# Mutating a minibinder against an anti-sigma factor antagonist

Target, an anti-sigma factor antagonist: MTFTVTHARLDGGRARLRLAGELDLSTAPELTAAIDRLAAEGHRELLLDLTELTFCDSTGIAAFVRGDNLTAAAGGWLRITGATGRVARVLEMTGLADVLCYEADRADPATPAAS

Starting binder: MSELEIILLQMIDVANKIIELLDEPETAELQMLFKVVVGILEVLVESPINRIKYVSGQERFIDDVEKVVDEETKKYVRKFKRLLHRFLRVAEAQ

Here is the predicted structure of the unmutated complex.
């Protein structure tokens, strides 16, 4: 079982973190370190792409909440996108989808943005 | 220790009791969801920025859980809900 986190700089000091594999007690420190490093480099707006994330337990969820608090303290934000399956269901059932999911994913998905 | 931190710790204590009660295979999913709730609350003990946001976000979940658990578990779920409402009242008064 492997876990990877990779990032790409986006416009305006924003960064996208692509998560793949299983996020749990043994792998969550890699995510928190990546978030801390990007925040230290001045990235205040972080988008976590969960498209390739196949498992996430409570330690992974806590890492998302911690990251949101860290970025909010700097005047930014942390949001997640692309959650599927059980990960998406946990986020919905615990009320986190309303708090953490990127607004574009929650808009009308049948009407893609043309501009 | 602030009043809000005390309430959060009480909420964690009650949630851990609920987790102990949900220890059968047919309640395993609900048990895992409460472990997520504990994880959230533990972050909020140390980081006050989004306390109202994340605590209020749990209200629907707790209401739904109350409807489906047995009577012993339900009394702890009701205690958790009372602590959640107390937290919000104290936080919003500040």
């Amino acid at each position: 079982m492997t876990f990877t986190v990779t990032h790409a700089r986006l416009d305006g000091g924003r960064a996208r973190l692509r998560l793949a594999g299983e996020l749990d007690l043994s792998t969550a420190p890699e995510l928190t370190a990546a978030i801390d490093r990007l925040a230290a480099e001045g990235h205040r707006e972080l988008l976590l792409d969960l498209t390739e994330l196949t498992f996430c337990d409570s330690t992974g969820i806590a890492a998302f909440v911690r990251g949101d608090n860290l970025t909010a303290a700097a005047g930014g934000w942390l949001r997640i996108t692309g959650a599927t399956g059980r990960v998406a269901r946990v986020l919905e059932m615990t009320g986190l989808a309303d708090v953490l999911c990127y607004e574009a994913d929650r808009a009308d998905p049948a009407t893609p943005a043309a501009s | 220790m602030s009043e809000l931190e005390i309430i959060l710790l009480q909420m964690i204590d009650v949630a851990n009791k609920i987790i102990e009660l949900l220890d059968e295979p047919e309640t395993a999913e609900l048990q895992m969801l409460f472990k997520v709730v504990v994880g959230i609350l533990e972050v909020l003990v140390e980081s006050p920025i989004n306390r109202i946001k994340y605590v209020s976000g749990q209200e629907r979940f707790i209401d739904d859980v109350e409807k489906v658990v047995d009577e012993e578990t339900k009394k702890y779920v009701r205690k958790f809900k009372r602590l959640l409402h107390r937290f919000l009242r104290v936080a919003e008064a500040q």

All structures and binding outcomes here are computed predictions, not measurements.

## Round 1: V to T at position 36, K to H at position 53

This pair ranks far lower than the starting design. In the binder's second helix, V36 lies against target S58, I61 and T94; the more polar T36 keeps only the latter two. In its third helix, H53 still touches target V99 but lacks K53's salt bridge to target D68. Both losses may contribute.

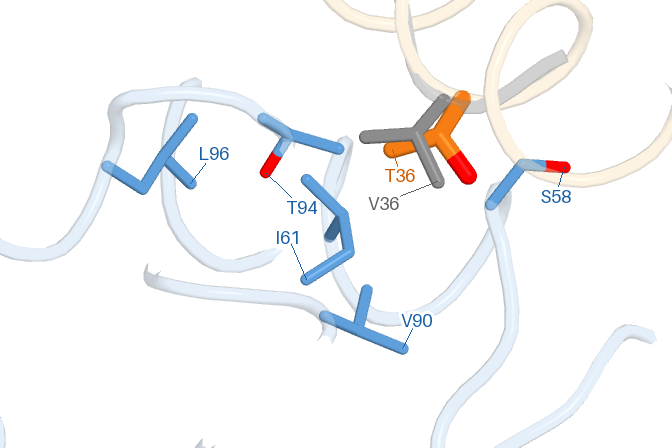
V to T at position 36 near target S58, I61 and T94, with the old side chain gray, the new one orange and target residues blue. Here and below, any dashes link polar atoms that lie close in one sampled model; some don't hold up in repeat predictions, and the text doesn't count them.

## Round 2: M to W at position 32, Q to H at position 58

Computed binding drops sharply from the start. On the second helix, W32 retains M32's contact with target V90 and adds target R86. On the third, H58 preserves Q58's hydrogen bond to the backbone of target T94. The contacts do not explain the drop.

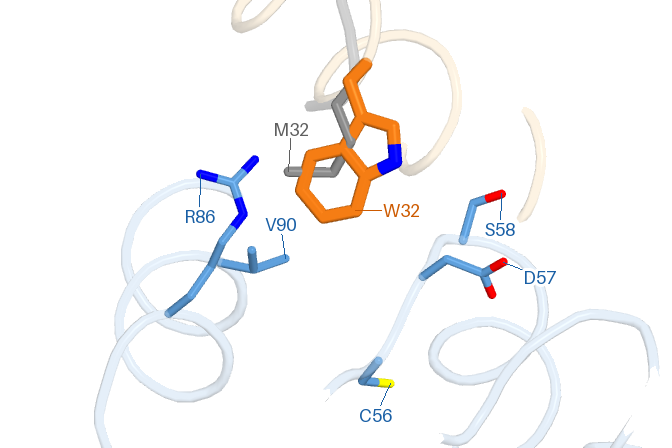
M to W at position 32, beside target R86 and V90.

## Round 3: M to E at position 32, Y to V at position 54

The variant ranks far below the starting design. Charged E32 gives up the hydrophobic contact with target V90. Y54, on the third helix, nestles among target V65, L96 and V99 and hydrogen-bonds to target D68, whereas V54 only grazes V99. The smaller side chain probably leaves this patch underfilled.

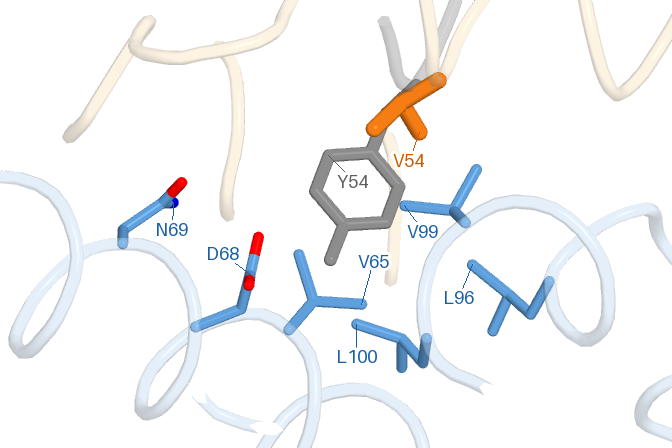
Y to V at position 54, among target V65, D68, L96 and V99.

## Round 4: S to D at position 47, I to T at position 49

Computed binding goes up, and this variant replaces the start as the running best. Both positions sit in the loop between the binder's second and third helices. D47 loses S47's hydrogen bond to target N69 but stays against it, while position 49 shifts from target A73 to N69. Polar T may suit that neighbor better than I does, though neither mutation is tested alone.

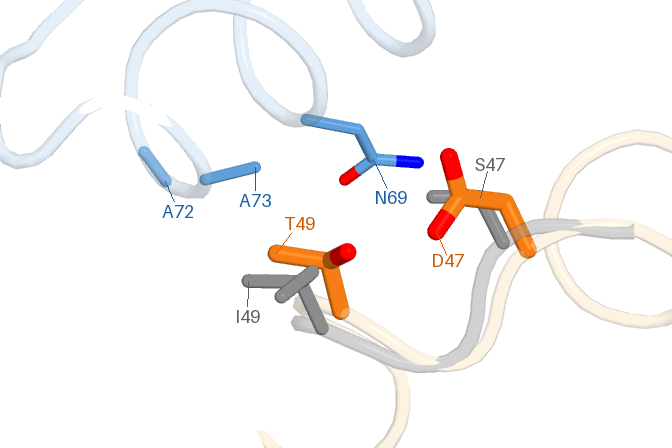
S to D at position 47 and I to T at position 49, near target N69, A72 and A73.

## Round 5: I to A at position 40, D to M at position 47

Together these rank lower than the running best. I40, on the second helix, reaches target I61 and L96, but A40 merely brushes target V65. M47 spreads from target N69 onto R66 and L70, which perhaps cannot offset the lost hydrophobic packing.

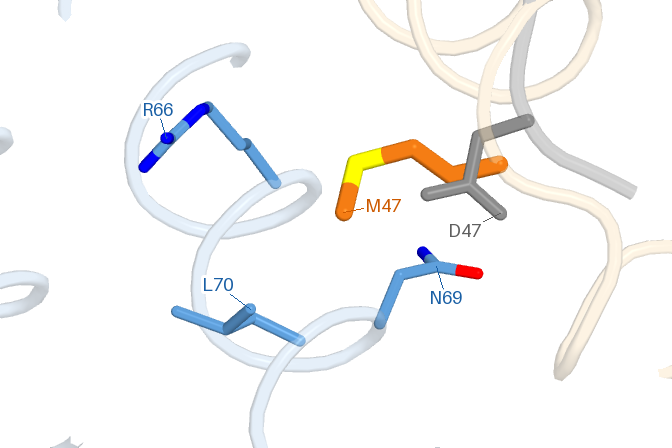
D to M at position 47, alongside target R66, N69 and L70.

## Round 6: D to S at position 47, Q to L at position 58

The ranking is about unchanged, so the running best stays. S47 restores its hydrogen bond to target N69, while L58 cannot make Q58's bond to the backbone of target T94. The effects may cancel, or both may be small.

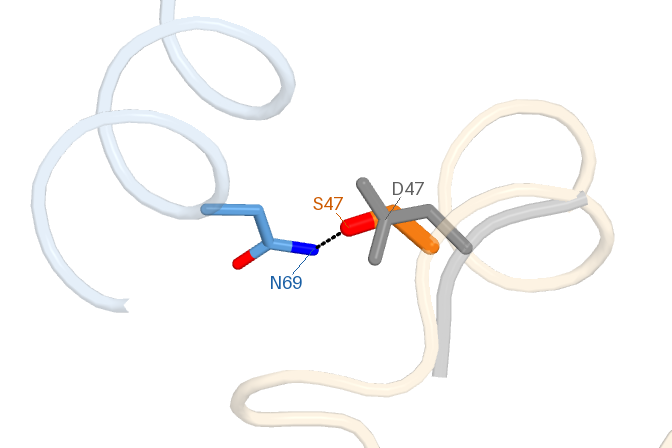
D to S at position 47, next to target N69.

## Round 7: D to E at position 47, Y to F at position 54

Computed binding falls far below the running best. E47 keeps the charge and the contact with target N69. F54 preserves the ring's packing and adds target L100, but has no hydroxyl to bond with target D68. That missing bond is a likely cause.

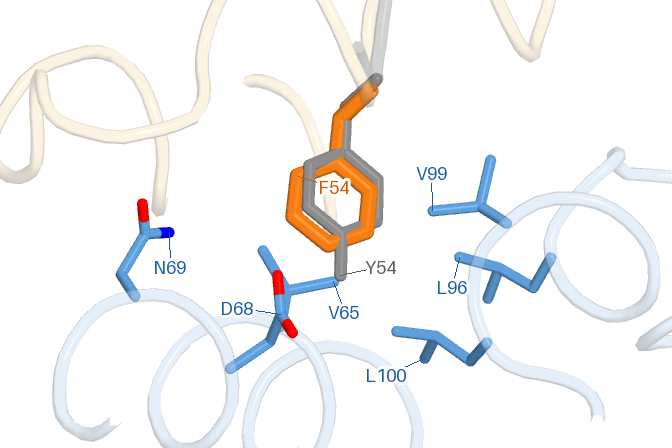
Y to F at position 54, with target V65, D68, L96 and L100.

## Round 8: I to T at position 40, Y to F at position 54

This combination ranks much lower than the running best. Smaller, polar T40 trades target I61 and L96 for V65, and F54 again lacks the bond to target D68. Two steep drops involving F54 point toward the hydroxyl, although each has an accompanying mutation.

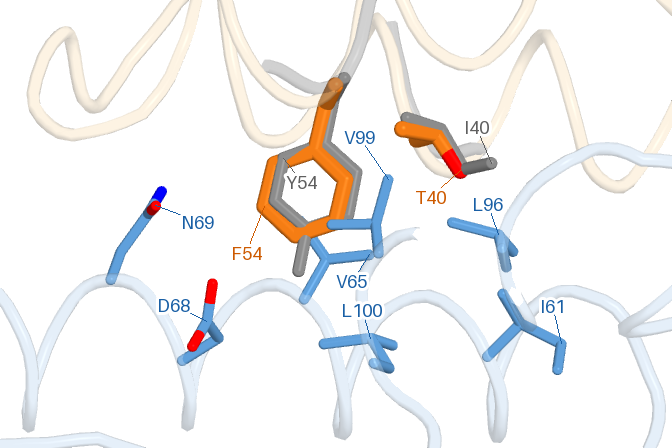
I to T at position 40 and Y to F at position 54, near target I61, V65, D68 and L96.

## Round 9: N to P at position 50, F to H at position 61

The result is a large fall in computed binding. In the running best, loop residue N50 hydrogen-bonds to target D68 and N69, and F61 on the third helix covers target M93 and T94. The variant cannot be placed reliably, so its contacts are unknown. P lacks a polar side chain and restricts the backbone, while H is less hydrophobic than F; either could matter.

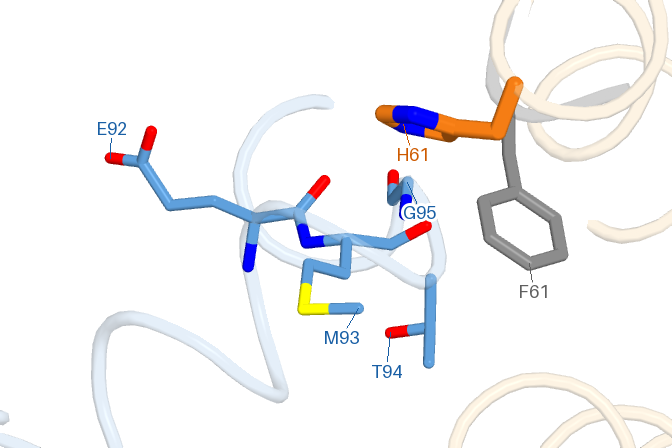
F to H at position 61, by target M93 and T94.

## Round 10: L to V at position 33, K to R at position 53

Against the running best, computed binding goes down. L33, on the second helix, spans target V90, M93 and T94, but shorter V33 reaches only M93. R53 keeps the salt bridge to target D68, remains near the like charge of target R79, and bonds to the backbone of target V99. Lost packing at position 33 seems the simpler explanation.

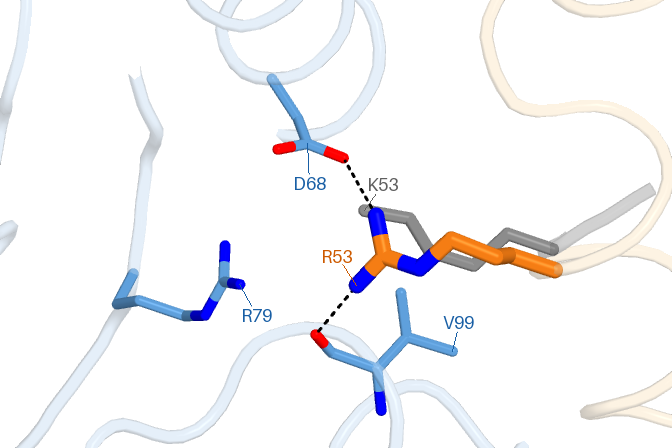
K to R at position 53, near target D68, R79 and V99.

## Round 11: I to D at position 40, D to V at position 47

These mutations rank far lower than the running best. No dependable binding arrangement emerges. D40 would bring a charge to where I40 meets hydrophobic target I61 and L96, which is probably costly, and V47 would set a nonpolar group beside target N69.

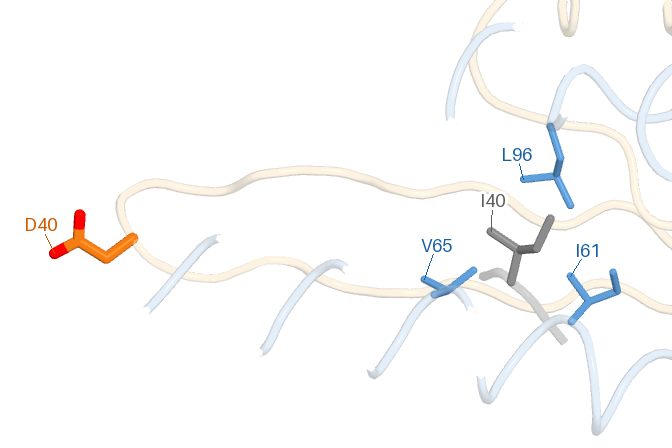
I to D at position 40, overlaid on the earlier design's pose, with target I61, V65 and L96.

## Round 12: M to Q at position 32, Y to L at position 54

Relative to the running best, computed binding declines steeply. Polar Q32 makes no lasting contact where M32 meets target V90. L54 retains only target V99, losing the wider packing and the bond to target D68. Hydrophobicity alone appears insufficient at position 54.

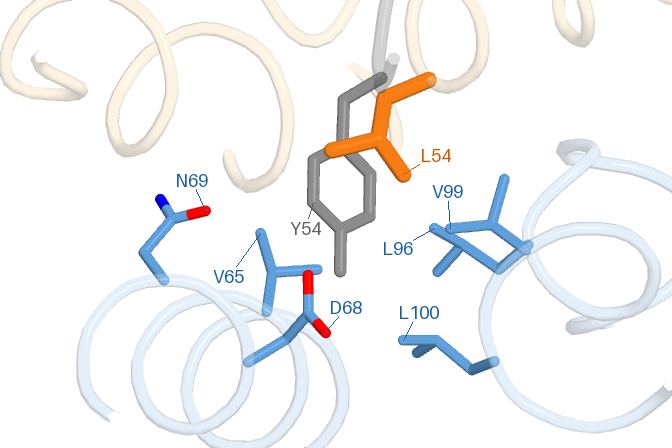
Y to L at position 54, facing target V65, D68, L96 and V99.

## Round 13: E to D at position 29, V to F at position 43

The design lands far lower in the ranking than the running best. On the second helix, E29 forms a salt bridge with target R89, and V43 fits against target A62, V65 and R66. The variant's placement is too uncertain to show contacts, but D29 might fall short of its partner, and bulky F43 might crowd the target's helix.

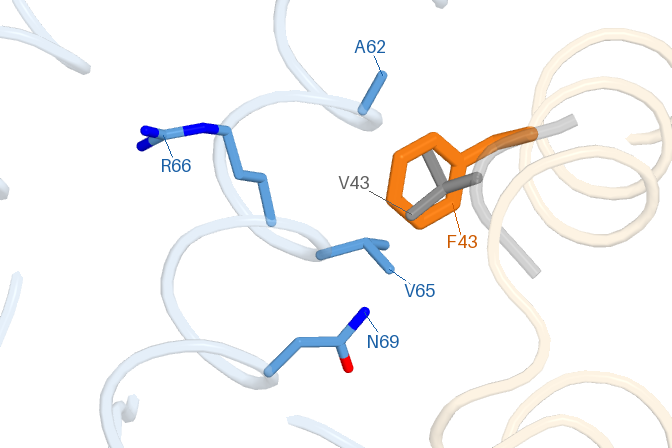
V to F at position 43, against target A62, V65 and R66.

## Round 14: D to N at position 47, D to E at position 64

This pair ranks below the running best. Neutral N47 still touches target N69, and neither D nor E at position 64, on the third helix, steadily contacts the target. Binder T49 gains hydrogen bonds to target N69, but binder N50 loses its own, and binder K53 loses the salt bridge to target D68. The cost may therefore be indirect.

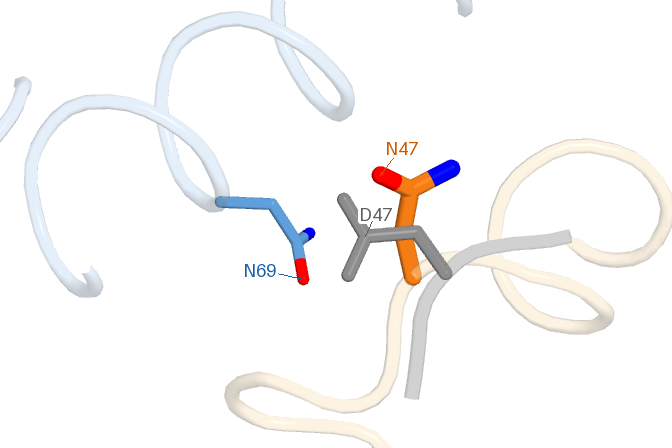
D to N at position 47, beside target N69.

## Round 15: G to A at position 57, Q to F at position 58

The variant ranks higher and becomes the running best. On the third helix, G57 only skims target T94, G95 and V99, whereas A57 rests on V99. F58 exchanges the hydrogen bond to target T94's backbone for packing against target L96. Better coverage of this hydrophobic patch may help, as may A's greater preference for helices; the two mutations' shares are unresolved.

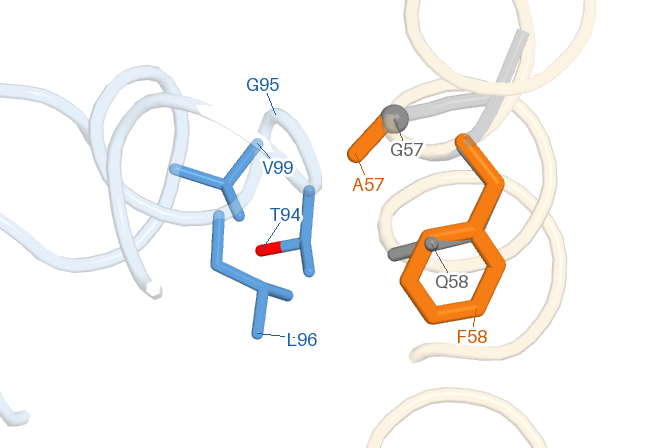
G to A at position 57 and Q to F at position 58, with target T94, G95, L96 and V99.

## Round 16: D to Q at position 47, K to W at position 53

Computed binding goes down from the new running best. Q47 stays against target N69 and adds a hydrogen bond involving the backbone. W53 touches target V99 and P112 but cannot form a salt bridge with target D68, a loss that plausibly outweighs the extra packing.

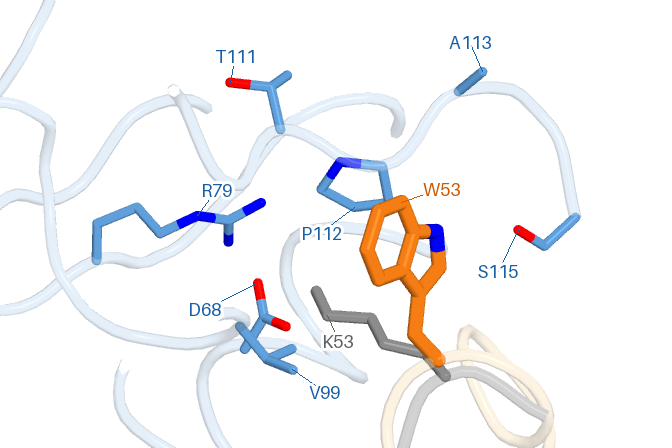
K to W at position 53, among target D68, R79, V99 and P112.

## Round 17: D to Q at position 47, Y to V at position 54

These changes rank lower than the running best. Q47 remains against target N69, but V54 hardly reaches target L96 and V99 and loses the bond to target D68. Binder A57 also slips off target V99. As before, V seems too small to replace Y.

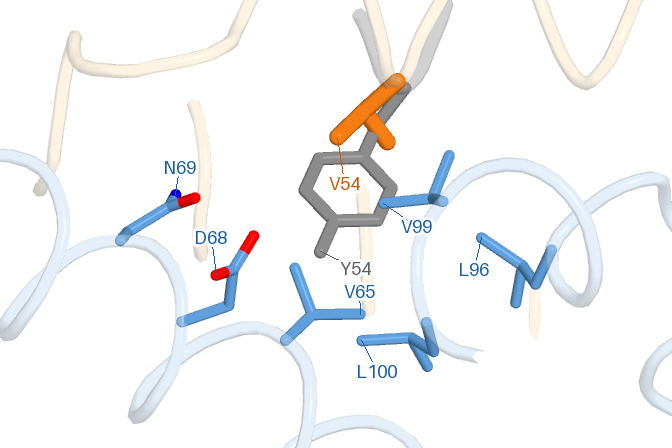
Y to V at position 54, near target V65, D68, L96 and V99.

## The final design

The overall best comes from round 15 and ranks far higher than the start, with a confidently predicted interface. It carries S to D at position 47, I to T at position 49, G to A at position 57 and Q to F at position 58.

Final binder: MSELEIILLQMIDVANKIIELLDEPETAELQMLFKVVVGILEVLVEDPTNRIKYVSAFERFIDDVEKVVDEETKKYVRKFKRLLHRFLRVAEAQ

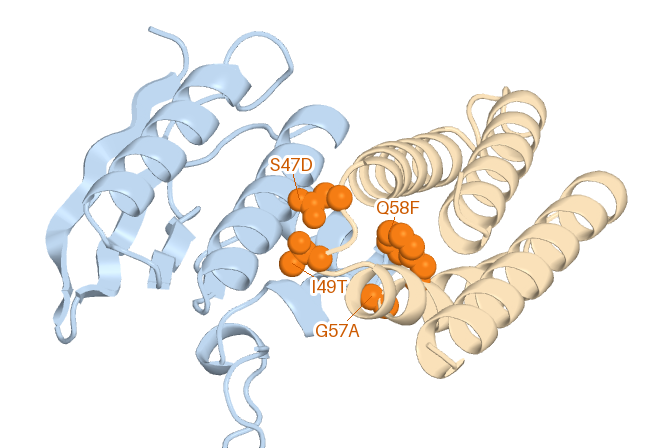
The final complex, with the target pale blue, the binder pale orange and side chains that differ from the start as orange spheres.

## What the target wants

Because every round changes two positions, individual preferences are inferences. The predictions favor a hydrophobic face on the binder's second helix: M32 and L33 over target V90 and M93, V36 against target I61, and I40 and compact V43 around target V65. On the third helix, they favor A57 and F58 over target V99 and L96, with F61 on target M93.

Binder Y54 appears central, combining an aromatic ring with a hydrogen bond to target D68. The predictions also favor keeping binder N50 and positively charged K53 near that aspartate, binder E29 opposite target R89, and the small polar binder pair D47 and T49 beside target N69.

They argue against shrinking the hydrophobic side chains or making them polar, replacing Y54 even with F, and giving up the salt bridge at position 53. Bulky rings at positions 32 and 43 also appear only in variants that rank far lower.